Engineer: What surface does this antibody Fv cover on its target, an HPt domain-containing protein from Bdellovibrionales?

Target: MSLDDLLKQLQKEYLEEIPSRIEGIQSHVDAKNMDALKEDFHKMKGTGKTYGIPEITELGEKMESLFLACPAQGLSRVNEALAILSRIHDSRTQGQAYMIHEDSRFMEIQKAS

Starting design: VH: EVQLQQSGAELVKPGASVKLSCTASGFTFTTYFMHWVKQRPEQGLEWIGRIDPALGITKYDPKFQGKATITADTSSNSAYLQLSSLTSEDTAVYYCSRTFSFNKLGYWGQGTLVTVSA VL: DIQMTQSPSSLSASLGGKVTITCKASQDISKGLAWYQHKPGKGPRLLIHYASRLQPGIPSRFSGSGSGRDYSFSISNLEPEDIATYYCLQYRSGVTFGGGTKLEIK

This is the structural model for those sequences.
Amino acid sequence: MSLDDLLKQLQKEYLEEIPSRIEGIQSHVDAKNMDALKEDFHKMKGTGKTYGIPEITELGEKMESLFLACPAQGLSRVNEALAILSRIHDSRTQGQAYMIHEDSRFMEIQKAS
Amino acid sequence: EVQLQQSGAELVKPGASVKLSCTASGFTFTTYFMHWVKQRPEQGLEWIGRIDPALGITKYDPKFQGKATITADTSSNSAYLQLSSLTSEDTAVYYCSRTFSFNKLGYWGQGTLVTVSA
Amino acid sequence: DIQMTQSPSSLSASLGGKVTITCKASQDISKGLAWYQHKPGKGPRLLIHYASRLQPGIPSRFSGSGSGRDYSFSISNLEPEDIATYYCLQYRSGVTFGGGTKLEIK
Repeated sequence: MSLDDLLKQLQKEYLEEIPSRIEGIQSHVDAKNMDALKEDFHKMKGTGKTYGIPEITELGEKMESLFLACPAQGLSRVNEALAILSRIHDSRTQGQAYMIHEDSRFMEIQKAS
Repeated sequence: EVQLQQSGAELVKPGASVKLSCTASGFTFTTYFMHWVKQRPEQGLEWIGRIDPALGITKYDPKFQGKATITADTSSNSAYLQLSSLTSEDTAVYYCSRTFSFNKLGYWGQGTLVTVSA
Repeated sequence: DIQMTQSPSSLSASLGGKVTITCKASQDISKGLAWYQHKPGKGPRLLIHYASRLQPGIPSRFSGSGSGRDYSFSISNLEPEDIATYYCLQYRSGVTFGGGTKLEIK
């Protein structure tokens, strides 16, 4: 197994967990648990780039910044963040990076952060 | 309030094409995926596919590749389902649905009956 | 592709009674399962998601449970408005509906 093959396998395993992470985030939204939501996006920030998905790190960083600055503003943007995460998942399972900076939802999150 | 208003019933001949519409209100259209679902009499519900309206990117169930084309128009807040080369097996009620999150179909239109008859 | 086997295909029950419907997935779906109510002339209505989480506004007489491949849905204290067809849907990998269960009140 080449190094490239190993990295692709680790990324595949990371991607397979994204649906469970989305369910976890939704659970924290339902509970209005702002600290848990901040931690969810902190973990995305810390893991995305490591597994070769820097757009997940970018999303996590901006969403964590919103929750740090104003939890209510963070909560108002979570649905957009989940839509973006779903798009990242679709793109990467097809072997393609997601162009997150062309997503108008991400632009709105950046402006708010 | 979230509303999905679908176009009226269609009576069409075999071999023709039809385009169904679903107009959304009460939410930001580009935030959520739009799905299409088929319901044949006595055969239950079948997922056709979805579109991300922000980017126009689609995903289909393999059974509907080549049969169905999903599009969206952000200026009219509308999603569309086009069905080609119609046969009697295409006679069904077609629903549009907006997600709550990741593929959970939360809000539904009223359905559009398509009848394919010679 | 994940296949969903829903049982029974139809059932008949008395007002005030309880019914249970099951769905079995062809592989582990990790509670990525929803239950829908469908009445003629209307769009389906989401009742339960993540196997057991009740949607806001849905009466507590509706319930769901399960994990792995095996899931169940129950209605207690049956009312006339519960006459409908019920579907499970898995959303762990793609989207797949169960075959449906037509409920009648006798």

Analyst: A mostly helical face, running from target P19, I22 and E23 across N79, S86 and R87 to R105. Numbering is sequential along each chain, without an antibody scheme. All structures and binding changes here are computed, and none is confirmed by measurement.

Engineer: Would you expect the first trial, heavy-chain D52E with light-chain R92N, to loosen the hold?

Analyst: Yes, the predicted hold is far looser. Heavy-chain D52, in CDR-H2, forms salt bridges with target R87 and R105, while light-chain R92 hydrogen-bonds to target S20. The variant cannot be placed reliably, and neither edit can be blamed individually.

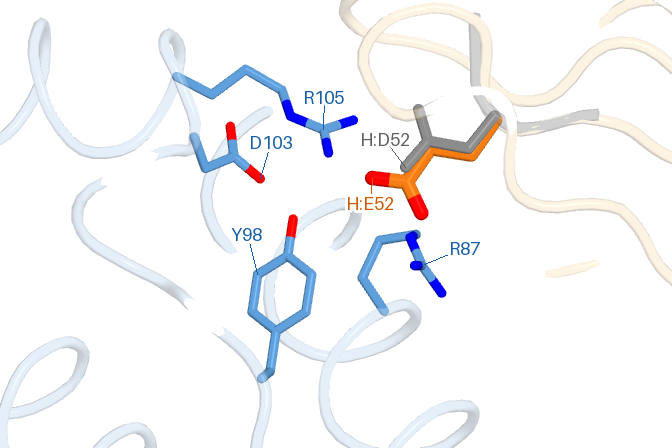
Heavy-chain D52E overlaid on the earlier pose near target R87 and R105, with the old side chain gray, the new orange and target residues blue. Here and below, any dashes link polar atoms that lie close in one sampled model; the description keeps to bonds found in a majority of the models.

Engineer: Say we introduce heavy-chain L55M. Gain, loss, or no real change?

Analyst: A large predicted gain. This CDR-H2 position trades contact with target Y98 for E102 and D103, and heavy-chain A54 settles against target R105. The longer, flexible methionine probably fits this stretch better. It becomes the running best.

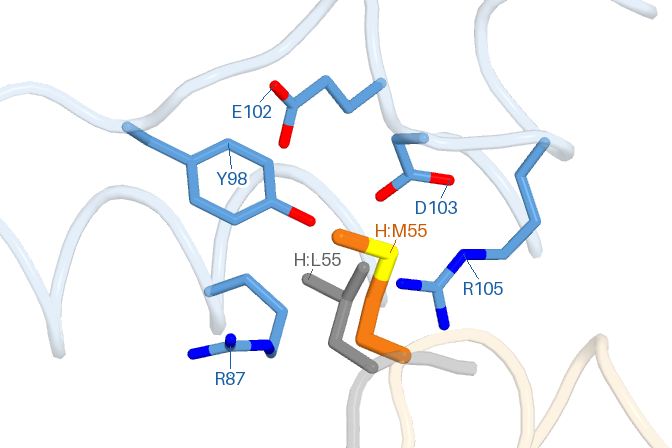
Heavy-chain L55M among target Y98, E102, D103 and R105.

Engineer: Would heavy-chain Y32Q compromise the hold?

Analyst: Yes, it likely weakens. The CDR-H1 tyrosine lies against target N79 and hydrogen-bonds to it. Glutamine is polar too, yet only grazes N79, and heavy-chain M55 loses target E102.

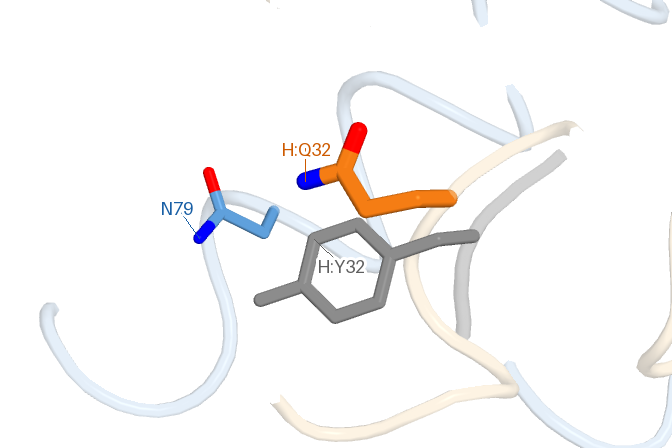
Heavy-chain Y32Q beside target N79.

Engineer: Explain what heavy-chain Y32H does.

Analyst: It impairs predicted binding. Histidine keeps a ring against target N79 but loses the hydrogen bond, suggesting that tyrosine's reach and hydroxyl matter.

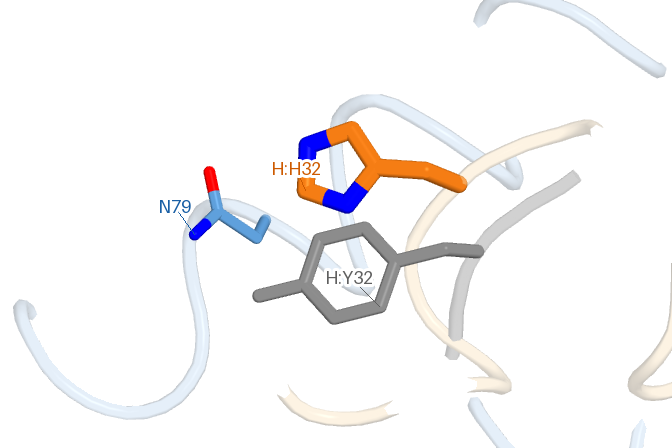
Heavy-chain Y32H beside target N79.

Engineer: Should I expect heavy-chain M55I with light-chain R92Y to boost binding?

Analyst: No, expect a steep decline. The edits replace the methionine at target E102 and D103 and the CDR-L3 arginine at target P19 and S20. No dependable binding arrangement emerges, so the cause stays unresolved.

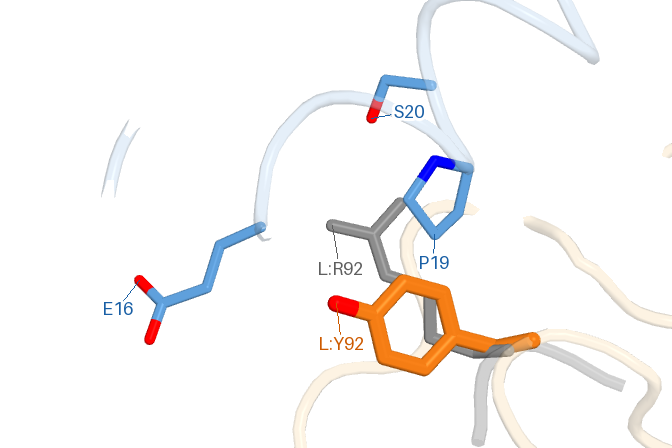
Light-chain R92Y overlaid on the earlier pose near target E16, P19 and S20.

Engineer: Assume heavy-chain R50H is introduced. Is binding predicted to drop?

Analyst: No, it is predicted to stay about level. The CDR-H2 arginine's salt bridge to target D90 disappears, and histidine only brushes target R87. That bridge seems dispensable, but without a gain the running best keeps arginine.

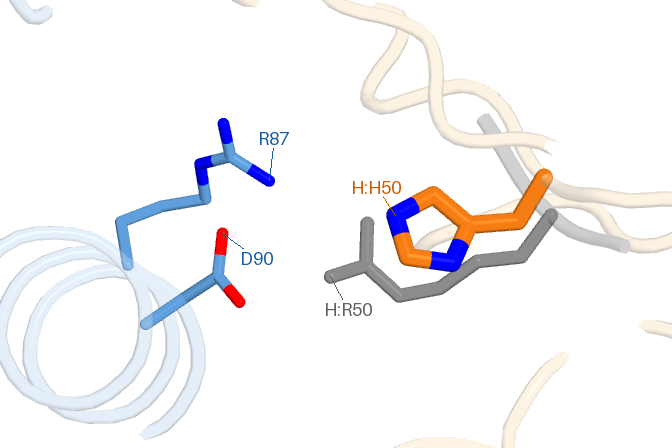
Heavy-chain R50H near target R87 and D90.

Engineer: Would light-chain Y50D loosen the hold?

Analyst: Yes, greatly, in the prediction. This CDR-L2 tyrosine rests against target E23. Aspartate removes the ring and puts a negative charge beside that glutamate, probably adding repulsion to lost contact.

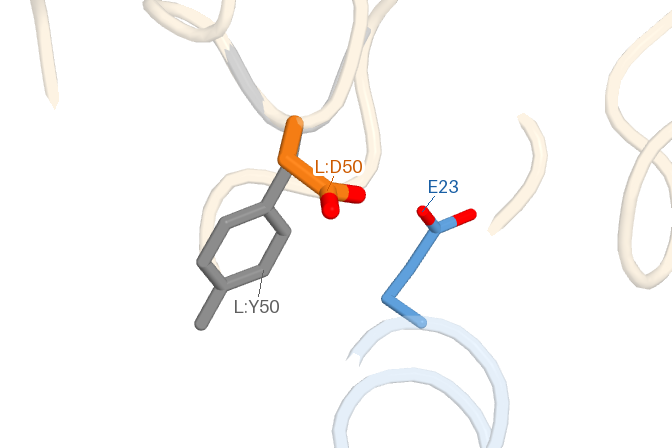
Light-chain Y50D beside target E23, with the old binder overlaid on the new pose.

Engineer: Say we combine heavy-chain T30D and F102Y. Gain or loss?

Analyst: A predicted loss. In CDR-H3, tyrosine keeps phenylalanine's contacts with target I22 and S86 and adds a hydrogen bond to H89, but lets go of P19. Aspartate, like the threonine before it, only skims target R105, forming no salt bridge. This trial cannot separate the edits.

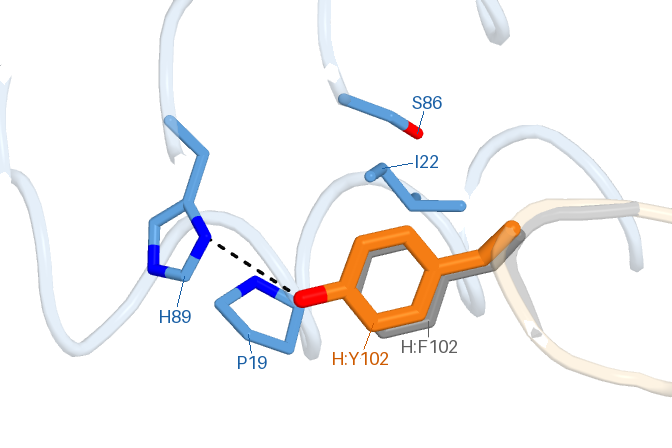
Heavy-chain F102Y among target P19, I22, S86 and H89.

Engineer: Would heavy-chain S101F with light-chain R53M compromise the hold?

Analyst: Yes, the modelled hold is much weaker. The CDR-H3 serine hardly reaches target Q26, whereas phenylalanine presses against I22, Q26, N79 and L82. Light-chain position 53 stays marginal but loses its positive charge near target E23. Crowding or charge loss could be responsible.

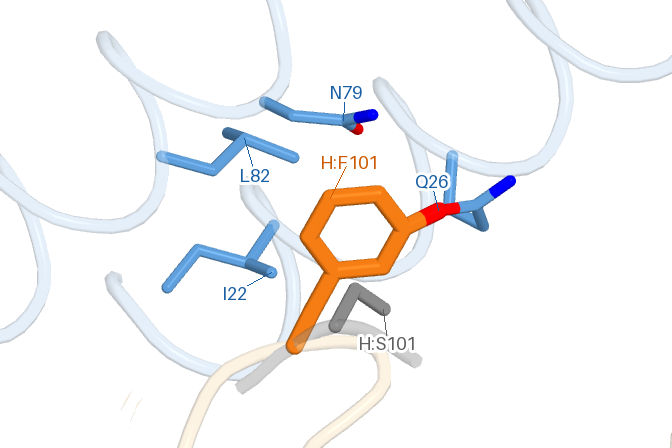
Heavy-chain S101F among target I22, Q26, N79 and L82.

Engineer: What does light-chain Y50R do?

Analyst: It sharply impairs predicted binding. Arginine lies against target E23 as tyrosine does, with no salt bridge despite the opposite charges. The contacts do not explain a loss this large.

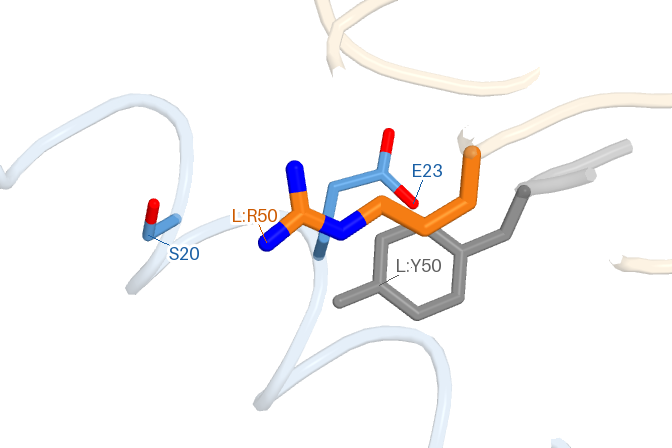
Light-chain Y50R near target S20 and E23.

Engineer: Should I expect a boost from heavy-chain F102Y with light-chain G32I?

Analyst: Yes, a boost is predicted. In CDR-L1, glycine has no lasting target contact, while isoleucine sets a nonpolar side chain against target P19. The heavy-chain tyrosine retains target P19, I22 and S86 and hydrogen-bonds to H89. Light-chain H49 gains a hydrogen bond to target E23, though the links from heavy-chain K59 to target D90 and light-chain R92 to target S20 go. Both edits join the running best, with credit unassigned.

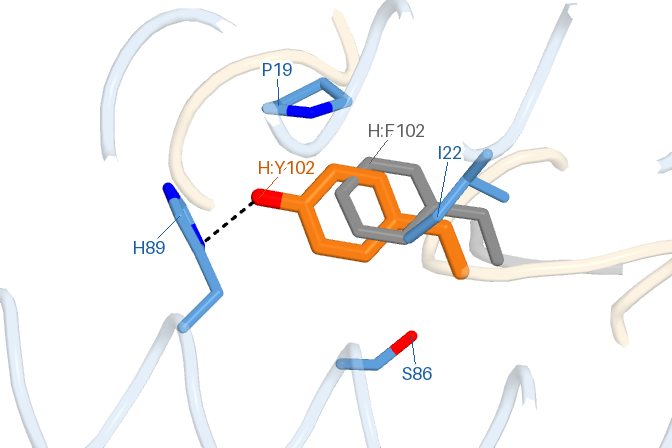
Heavy-chain F102Y with target P19, I22, S86 and H89.

Engineer: Assume heavy-chain K104L. Does predicted binding drop?

Analyst: No, it stays about level. Leucine gives up the CDR-H3 lysine's salt bridge to target E23, but light-chain R53 forms one instead and hydrogen-bonds to the E23 backbone, which may compensate. The running best keeps lysine.

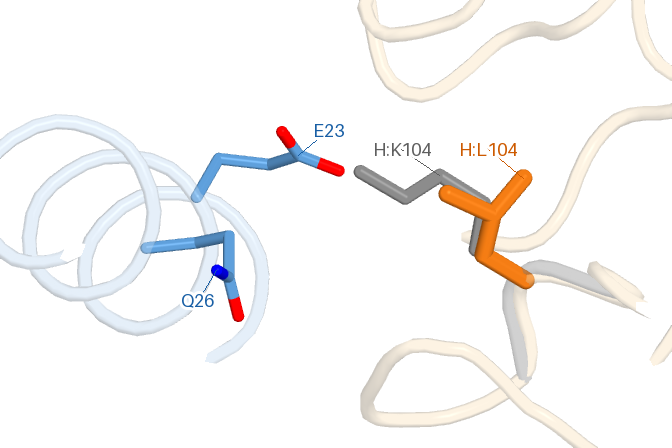
Heavy-chain K104L near target E23 and Q26.

Engineer: Would heavy-chain Y32V loosen the hold?

Analyst: Yes, it is expected to loosen. Valine is short and has no hydrogen-bonding group, and it loses steady contact with target N79. Like glutamine and histidine, it fails to reproduce tyrosine's combination of surface contact and hydrogen bond.

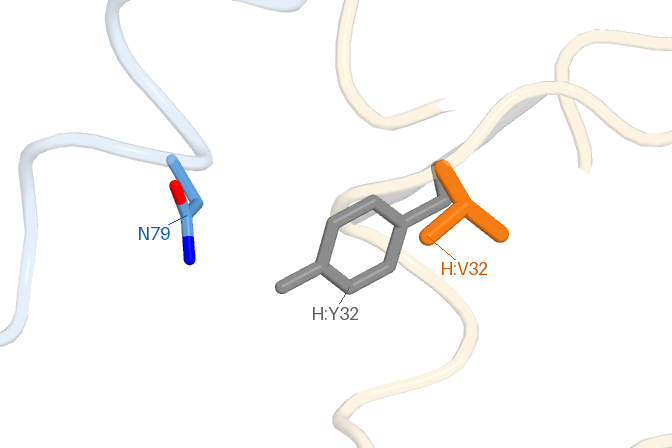
Heavy-chain Y32V beside target N79.

Engineer: Say we make heavy-chain S101L. Gain, loss, or neither?

Analyst: A predicted loss. Leucine leans on target I22 and Q26, which serine only brushes. Added contact again accompanies a worse result, this time from a single edit, suggesting that the spot suits a small polar residue.

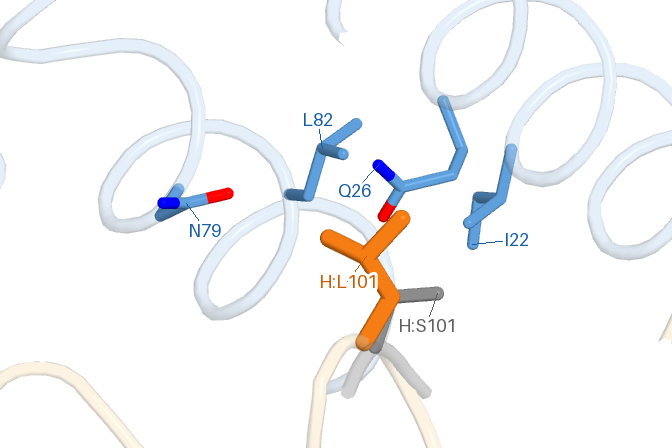
Heavy-chain S101L among target I22, Q26, N79 and L82.

Engineer: Would light-chain Y50K compromise the hold?

Analyst: Yes, it likely weakens. Lysine makes only glancing contact with target S20 and E23. Since both positive and negative replacements fare worse, tyrosine's broad ring probably matters more here than charge.

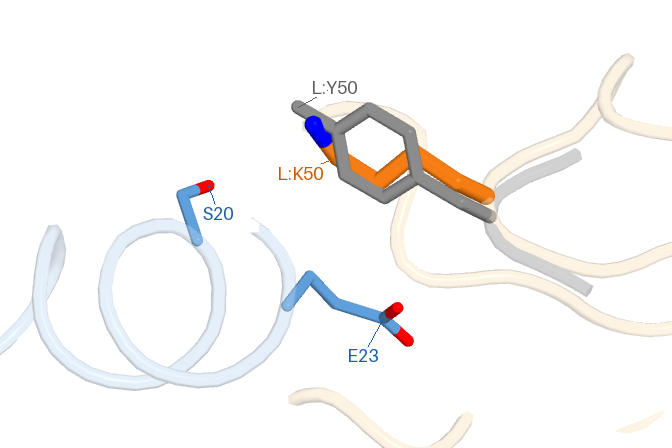
Light-chain Y50K near target S20 and E23.

Engineer: Explain what heavy-chain D52Q and Y102I do together.

Analyst: They severely impair predicted binding. They remove the charge pairing with target R87 and R105 and the ring that meets target P19, I22, S86 and H89. The variant's placement is too uncertain to assign new contacts, and either edit could be responsible.

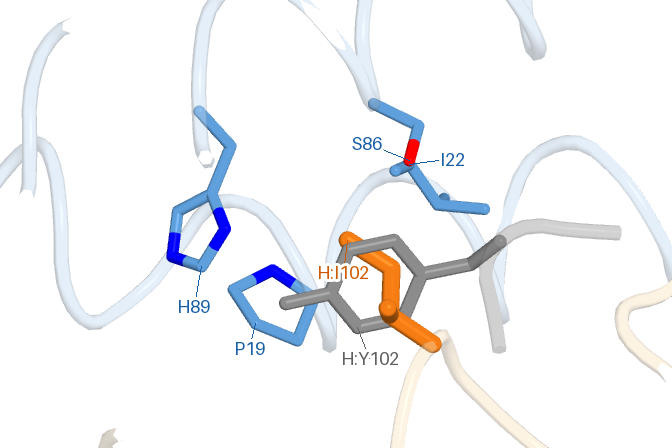
Heavy-chain Y102I with target P19, I22, S86 and H89.

Engineer: Should I expect heavy-chain Y102F to boost binding?

Analyst: Yes, a boost is predicted. Phenylalanine keeps the contacts with target P19, I22, S86 and H89 and drops the hydrogen bond to H89. Perhaps that bond does not repay the cost of taking the hydroxyl out of water. This becomes the running best. Restoring phenylalanine also isolates light-chain G32I as the useful edit of the earlier pair.

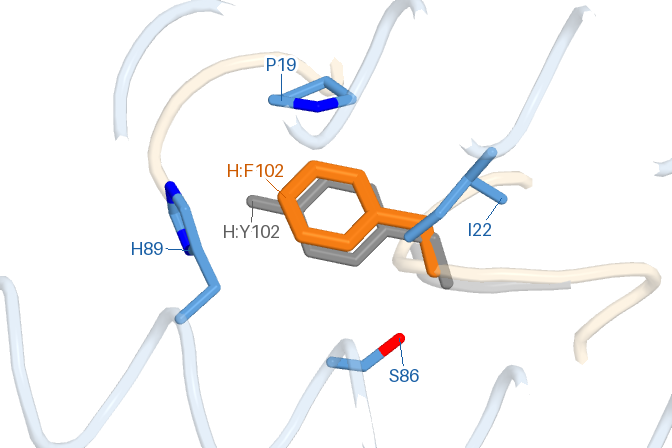
Heavy-chain Y102F among target P19, I22, S86 and H89.

Engineer: Which design is best overall?

Analyst: That one, carrying heavy-chain L55M and light-chain G32I. It is predicted to bind far better than the start, with a confidently modelled interface.

Final design: VH: EVQLQQSGAELVKPGASVKLSCTASGFTFTTYFMHWVKQRPEQGLEWIGRIDPAMGITKYDPKFQGKATITADTSSNSAYLQLSSLTSEDTAVYYCSRTFSFNKLGYWGQGTLVTVSA VL: DIQMTQSPSSLSASLGGKVTITCKASQDISKILAWYQHKPGKGPRLLIHYASRLQPGIPSRFSGSGSGRDYSFSISNLEPEDIATYYCLQYRSGVTFGGGTKLEIK

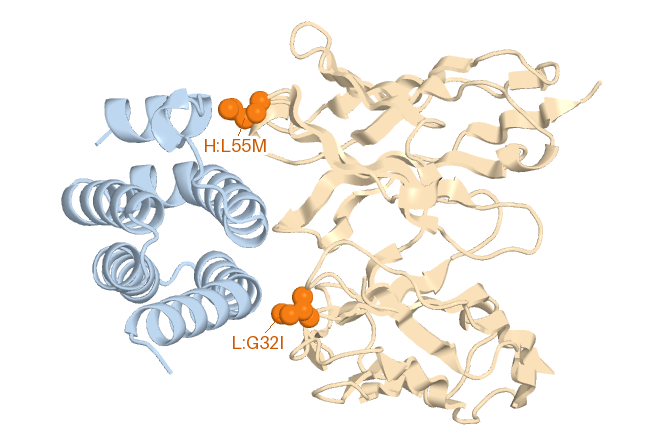
The final complex, target pale blue and binder pale orange, with side chains that differ from the start as orange spheres.

Engineer: What does this target want from a binder?

Analyst: The predictions favor nonpolar cover around target P19 and I22, with phenylalanine at heavy-chain 102 and isoleucine at light-chain 32. They favor flexible methionine at heavy-chain 55 against target E102 and D103, and tyrosines at heavy-chain 32 and light-chain 50 for target N79 and E23. Aspartate at heavy-chain 52, pairing with target R87 and R105, looks worth keeping, though it is only ever changed alongside another residue. The salt bridges from heavy-chain R50 and K104 each appear replaceable.

The predictions argue against bulk at heavy-chain 101, either charge at light-chain 50, a hydroxyl on the heavy-chain 102 ring, and giving up the heavy-chain Y32 hydrogen bond.